Variants of an antibody Fv against a Marinobacter DNA polymerase

Our target was a DNA polymerase sequence from Marinobacter: MGDQVDIREAVLVFGEKLAGRFDAVQLILFGSRARGDYHDESDADVAVVLAGQPGDFVDTKLEMAGLAFEVLLDTGVLIQALPVWECEWANPKGYSTPELLENIVRDGIVLWRAG

The starting Fv had a heavy chain (HC) and a light chain (LC), each numbered sequentially: VH: EVQLVQSGAEVKKPGESLKISCKGSGYTSKKALFGWVRQMPGKGLEWMGIISPYFGATRYSPSFQGQVTISADKSITTAYLQWSSLKASDTAMYYCARNDKTRTLREIHWGQGTLVTVSS VL: DIVMTQTPLSSPVTLGQPASISCRSSQSLLDRYGRTRLYWLQQRPGQPPRLLIYEVSNRASGVPDRFSGSGAGTDFTLKISRVEAEDVGVYYCMQSVQYPYTFGGGTKVEIK

A model of the two together, with the target as the first chain:
Amino acid sequence: MGDQVDIREAVLVFGEKLAGRFDAVQLILFGSRARGDYHDESDADVAVVLAGQPGDFVDTKLEMAGLAFEVLLDTGVLIQALPVWECEWANPKGYSTPELLENIVRDGIVLWRAG
Amino acid sequence: EVQLVQSGAEVKKPGESLKISCKGSGYTSKKALFGWVRQMPGKGLEWMGIISPYFGATRYSPSFQGQVTISADKSITTAYLQWSSLKASDTAMYYCARNDKTRTLREIHWGQGTLVTVSS
Amino acid sequence: DIVMTQTPLSSPVTLGQPASISCRSSQSLLDRYGRTRLYWLQQRPGQPPRLLIYEVSNRASGVPDRFSGSGAGTDFTLKISRVEAEDVGVYYCMQSVQYPYTFGGGTKVEIK
């Protein structure tokens, strides 16, 4: 199997773990793995679009890092999660780093979307 | 070329604290995990726990949860195993193990072991 | 926890003769990617463990071809085609499909 297939499967495992704790609506691969310029040590950068009101960013990211550790144990893929709330996603110019969200919209690969 | 060098043997009394180390050399990956394995005298191997220095996260086997502390340095080259209060039943050989990929374990490296003796 | 059961506990073998070690798991060791996470380790007297076989049947680097692994599902076998003096030690199976990772109880191989 190629590395990109392994990444997709790992992100879907991550999504399963998220579903018990967060109201995630999209999982979007971005960064070097989405662009195709990655190496074996590259993270899988994953934007996690969350429904509802924005929570505490630091606490949310820490909890997602705990789930990503479980994914690393299960799959060997290192996921670096970025929580983004729908209101931030809908208005990138209002986000603290608008260029990041714009790049994800441009280059990201939606791997999962709530139905 | 990955090598793991553990700190030297220890002779301790019950109630004393102890921190032993495992230093890796060679290729270092942020995906690397360190693990600790106990072998009581004349017994088999048992996983105690693993640490991801990158995530700053540790996973303990249930029987070791709360009994020891596993930590790593910021450079991700050294892992530690620590007791706040040793018991005679902690007398054992302790091995560290490390890989560059988690669940594949196609490349796993072992330290030489650290003998810990706890006796009054 | 996944229980790993090894037989025999001790395997005295005449030098140059084959040895066979069995390992059974309490549940399938097949992961969601189609890999079977079963490993064999060798521990020579006074030495740390050494990886022999990864993922059922793949020899680790530097392991002689007299060592072979086989099996599927929950039943696995390590074979030594011709036992040499340096093969004396304890052999462990181990699983990494589910944390905590667990070992079999060990099989001591010795020359009789």

Every structure and binding outcome here was predicted by computation, not measured.

1. Once HC K30→M and HC R103→N were made, the predicted interaction was undermined, and the start remained the running best. HC K30 had formed a salt bridge with target D43, while HC R103 had only grazed target T75. The mutant could not be placed reliably. Removing positive charge near an acidic surface may have hurt, but neither swap was tested alone.

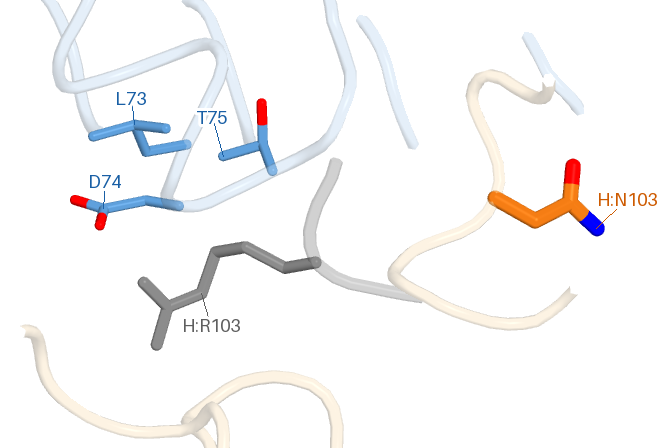
HC R103→N laid onto the earlier pose near target L73, D74 and T75, with the old side chain gray, the new one orange and the target blue. Here and below, any dashes link polar atoms that lie close in one sampled model; the text counts only contacts that most of the models share.

2. The change was HC F55→L, and the predicted hold on the target became far tighter. Phenylalanine had rested against target A65, A68, F69, L72 and L78; leucine kept A68, F69 and L78. HC Y54 lost its hydrogen bond to target Q80, but HC K31 escaped the like charge of target R33 and hydrogen-bonded to target Q4 and the G76 backbone. Perhaps the smaller side chain let the loops settle better. This mutant became the running best.

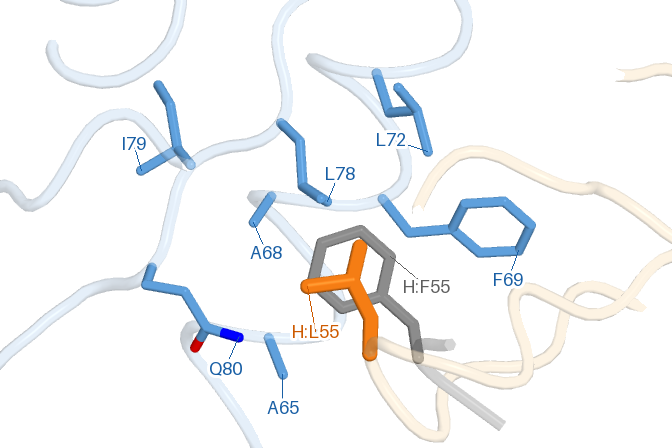
HC F55→L among target A65, A68, F69, L72 and L78.

3. The mutant with LC R32→I and LC Y33→L lost predicted affinity and was dropped. Isoleucine exchanged a salt bridge with target E16 for contact with target V13 and T75. Leucine, like the tyrosine, met target E9 and T75, but traded V5 for D6. Purely nonpolar side chains may have suited this acidic patch poorly, although contacts also shifted elsewhere.

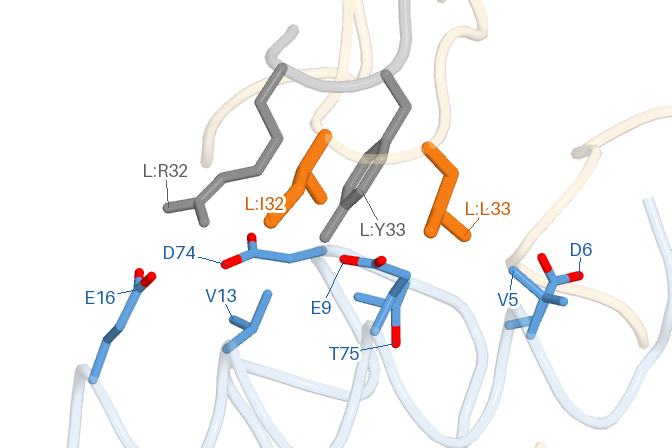
LC R32→I and LC Y33→L near target E9, V13, E16 and T75.

4. For HC I50→P with HC S52→M, the computed verdict was much worse binding. HC I50 had lain against target F69 and L73, and HC S52 against F69. No dependable binding pose emerged. Proline could have distorted the strand, or methionine could have crowded a space that fitted serine.

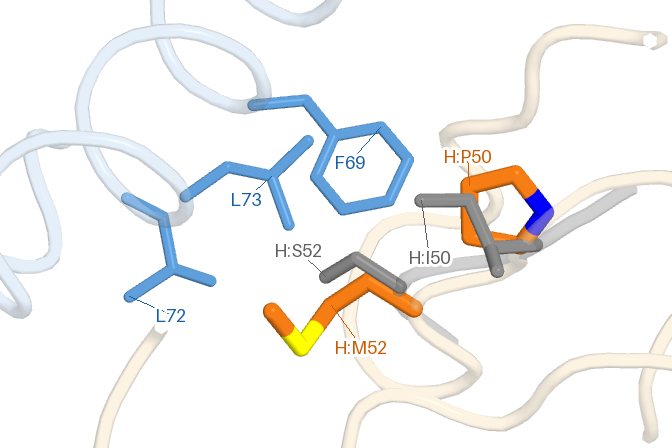
HC I50→P and HC S52→M laid onto the earlier pose beside target F69, L72 and L73.

5. With HC L55→F and LC R32→I, the binder was predicted to bind far less tightly. These swaps replaced the leucine touching target A68, F69 and L78 and removed the charge paired with target E16. The new contacts were uncertain, but the result agreed with the preference for leucine in mutant 2.

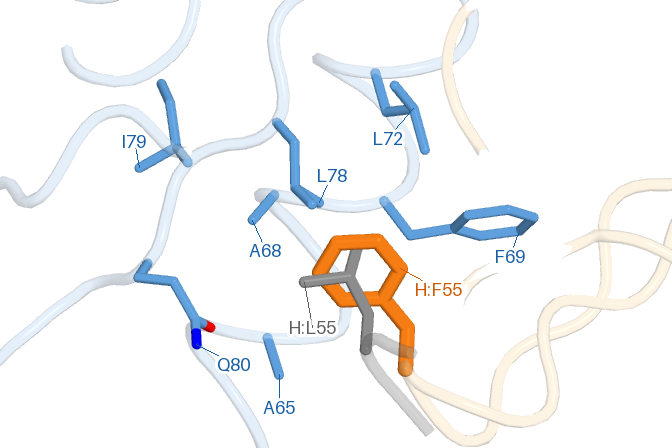
HC L55→F near target A68, F69, L72 and L78.

6. Once HC I50→D and HC S52→E were made, the modelled interaction was severely undermined, leaving no trustworthy pose. The old side chains had faced target F69 and, for HC I50, L73. Burying carboxylates against such nonpolar residues would strip away their water without supplying a partner, a likely reason for the loss.

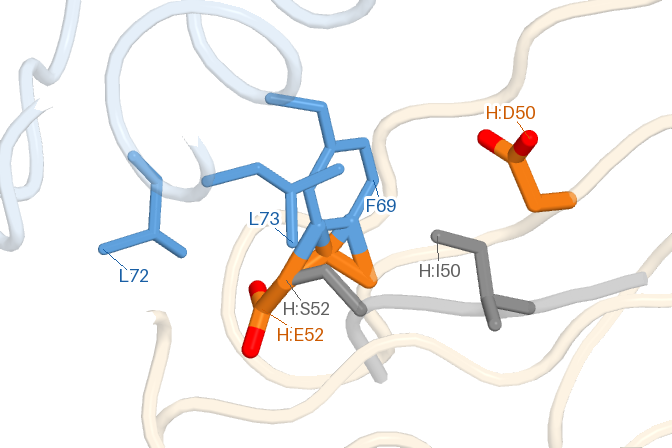
HC I50→D and HC S52→E beside target F69, L72 and L73.

7. The change was HC K30→R, and the predicted hold was neither clearly tighter nor looser. In the running best, lysine had leaned on target L78; arginine instead formed a salt bridge with target D43. Hydrogen bonds also appeared from HC Y54 to target Q80 and from HC T104 to target D3. The contacts did not explain the tie, and the running best stayed unchanged.

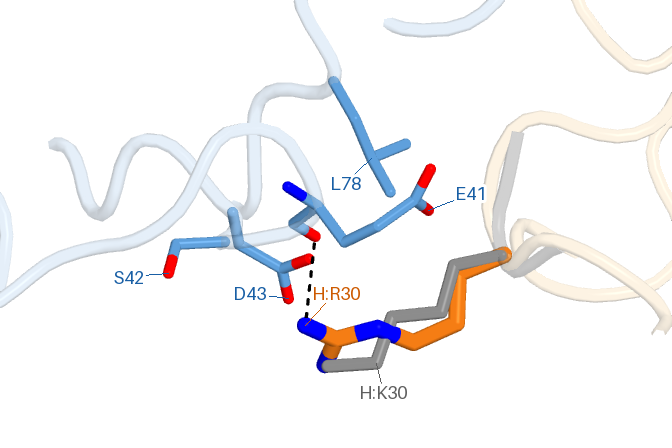
HC K30→R near target E41, S42, D43 and L78.

8. The mutant with HC S52→R and LC R37→D lost a great deal of predicted affinity. Serine had sat against target F69, and LC R37 had hydrogen-bonded to the backbone of target L73 and D74. Without a reliable pose, we could only infer the cause: arginine may have been too bulky, and aspartate could not donate such hydrogen bonds.

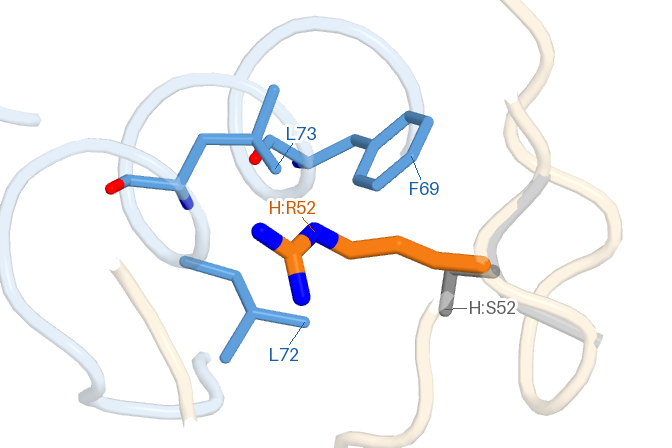
HC S52→R laid onto the earlier pose beside target F69, L72 and L73.

9. For HC S52→F with HC R59→T, the predicted verdict was sharply worsened binding. Both original residues had touched target F69, and HC R59 had also made a salt bridge with target E70. The mutant's placement was unresolved. Phenylalanine matched the nonpolar surface chemically but may not have fitted, while threonine lacked arginine's reach and charge.

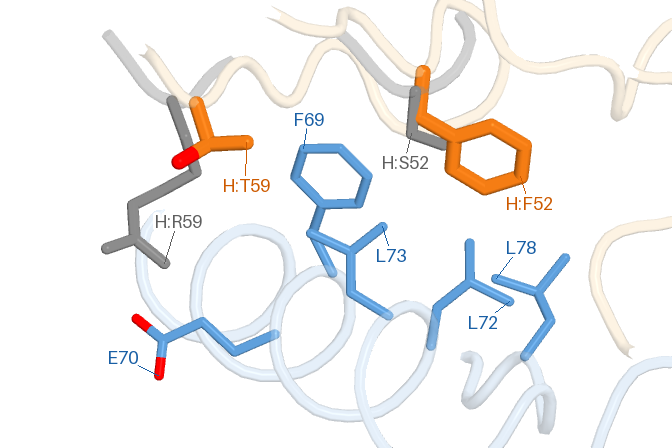
HC S52→F and HC R59→T near target F69, E70 and L73.

10. With HC S52→M and HC R59→E, the binder was expected to bind much less tightly, and no convincing complex was modelled. A larger residue again replaced the serine beside target F69, and an acid replaced the partner of target E70. Crowding, repulsion or both could have been responsible.

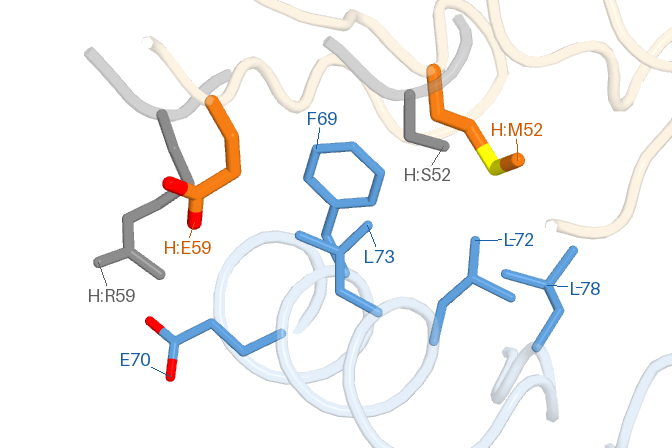
HC S52→M and HC R59→E near target F69, E70 and L73.

11. Once HC K30→M and HC T58→L were made, the predicted interaction was greatly weakened. Methionine gave up lysine's contact with target L78 and found no lasting partner, while HC position 58 only brushed target F69 either way. HC K31 shifted from target Q4 and L72 toward E41 and D43, and HC S29 lost its hydrogen bond to target E41. That rearrangement may have been costly.

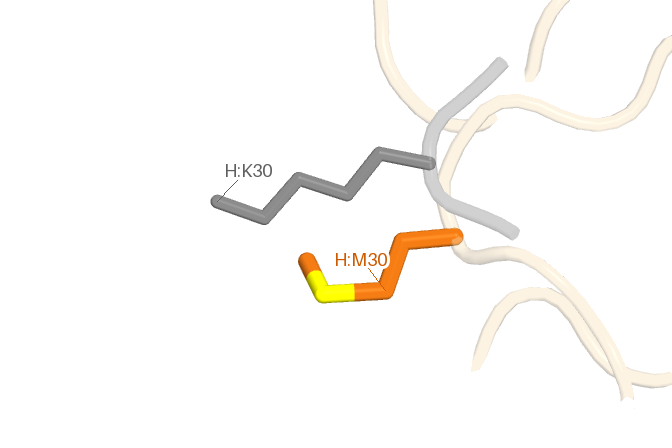
HC K30→M, with the old binder laid onto the new pose and no target residue near enough to draw.

12. The changes were HC K30→R and HC T102→P, and the predicted hold became tighter. Arginine again traded target L78 for a salt bridge with D43. Threonine had touched target D3, whereas proline nestled against target L72, and HC K101 picked up D3. Since arginine alone had made little difference, the gain probably came from proline or the pairing, perhaps through nonpolar contact and a stiffer loop. Both swaps entered the running best.

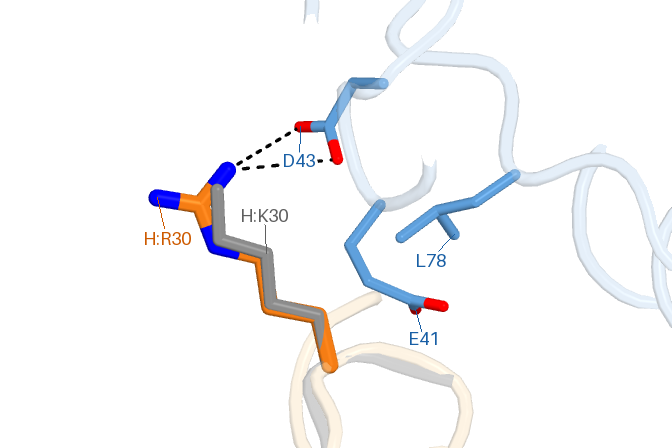
HC K30→R beside target E41, D43 and L78.

13. The mutant with HC S29→R and HC R59→W lost predicted affinity and was set aside. HC R29 turned a glancing contact with target E41 into a salt bridge. Tryptophan lay against target F69, E70 and L73, but gave up the old salt bridge to E70 and hydrogen bond to the target G66 backbone. Those losses, or the ring's bulk, may have outweighed the new bridge.

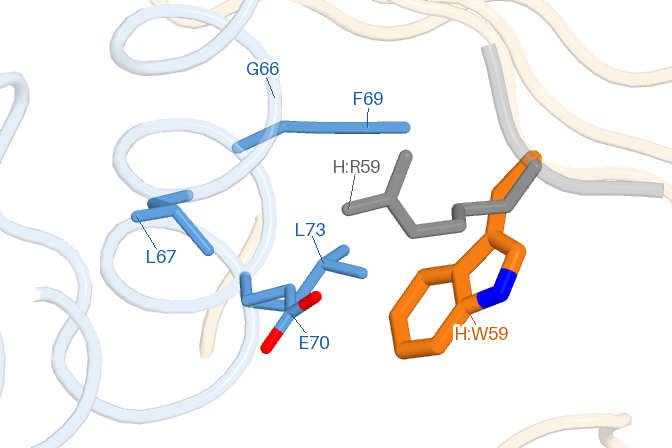
HC R59→W among target G66, F69, E70 and L73.

14. For HC A57→V with LC Y99→L, the computed verdict was improved binding. Alanine had reached only target F69; valine added A65 and G66. Leucine met target L73, where tyrosine had held no consistent contact. Better coverage of this helix seemed to outweigh HC I50 losing target L73 and HC R59 losing its polar links to target G66 and E70. Both swaps joined the running best, their separate contributions unknown.

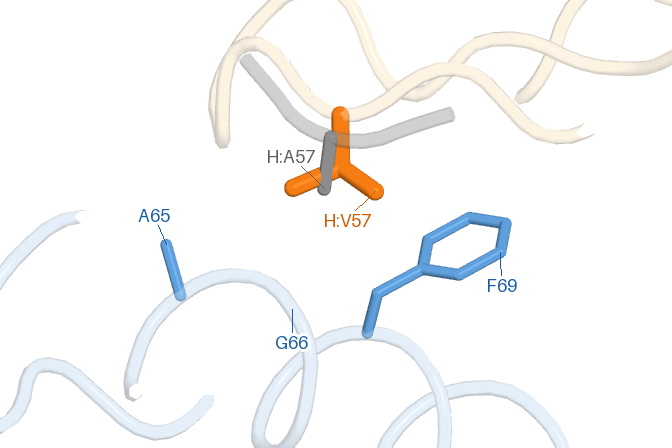
HC A57→V beside target A65, G66 and F69.

15. With LC R32→Q and LC Y101→T, the binder was predicted to bind about as tightly, so the running best stood. Glutamine lost the salt bridge with target E16 and merely skimmed target D74, while threonine lost a faint contact with target L73. LC Y33 moved from target V5, E9 and T75 to V13 and D74, which may have compensated.

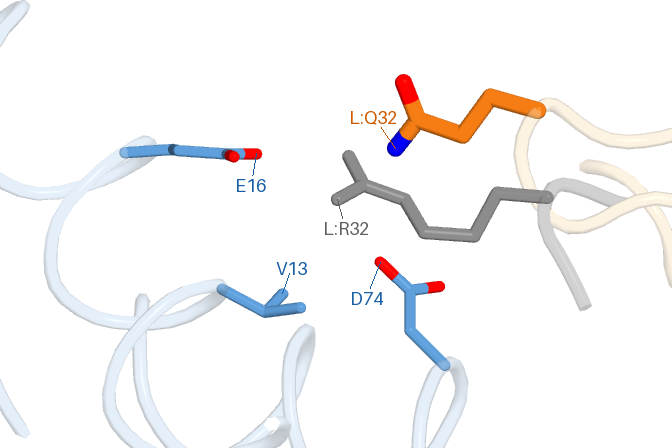
LC R32→Q near target V13, E16 and D74.

16. Once HC Y54→D and HC V57→I were made, the predicted interaction was roughly preserved, and neither swap was kept. Isoleucine touched target A65, G66 and F69, just as valine had. Aspartate retained the hydrogen bond to target Q80, but lost tyrosine's contacts with target D43 and L78 and put a like charge near D43. The contacts did not show why this was tolerated.

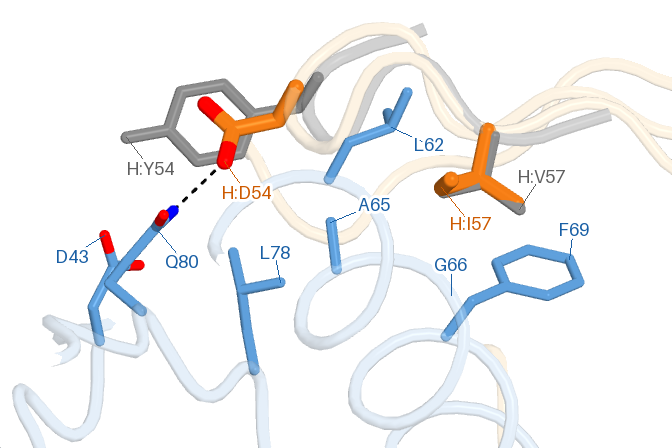
HC Y54→D and HC V57→I near target D43, A65, G66, F69, L78 and Q80.

The overall best was mutant 14, whose predicted binding ranked far above the start. It carried HC K30→R, HC F55→L, HC A57→V, HC T102→P and LC Y99→L.

Its sequence was: VH: EVQLVQSGAEVKKPGESLKISCKGSGYTSRKALFGWVRQMPGKGLEWMGIISPYLGVTRYSPSFQGQVTISADKSITTAYLQWSSLKASDTAMYYCARNDKPRTLREIHWGQGTLVTVSS VL: DIVMTQTPLSSPVTLGQPASISCRSSQSLLDRYGRTRLYWLQQRPGQPPRLLIYEVSNRASGVPDRFSGSGAGTDFTLKISRVEAEDVGVYYCMQSVQLPYTFGGGTKVEIK

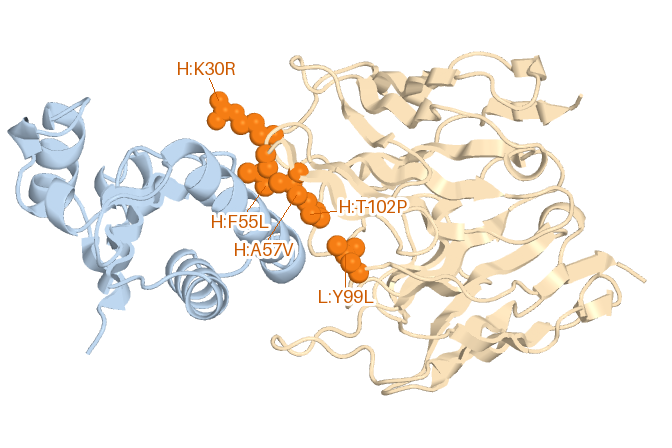
The whole final complex, with the target pale blue, the binder pale orange and side chains that differ from the start as orange spheres.

So what did this target want? The predictions favored closely fitted, mostly nonpolar coverage of the target helix from A65 to L73, together with nearby L78. Target F69 was the centre, surrounded by HC L33, I50, S52, L55, V57 and R59. Leucine over phenylalanine at HC 55 was the only gain traced to a single swap. Valine at HC 57 with leucine at LC 99 was favored as a pair, as was proline at HC 102 with arginine at HC 30.

Around that patch, the favored design offered positive charges and hydrogen-bond donors. HC R30 met target D43, HC K101 and R106 met target D3, and HC K31, HC R103 and LC R37 bonded to the target backbone. The bridge from LC R32 to target E16 and the ring at HC 54 looked replaceable in the combinations tried.

The predictions argued against large or charged residues at HC 52, proline or an acid at HC 50, methionine at HC 30, isoleucine at LC 32, and replacing HC R59 or LC R37, although each warning came from paired swaps. They also gave no automatic reward for an added salt bridge, and fit against the nonpolar patch seemed to matter more.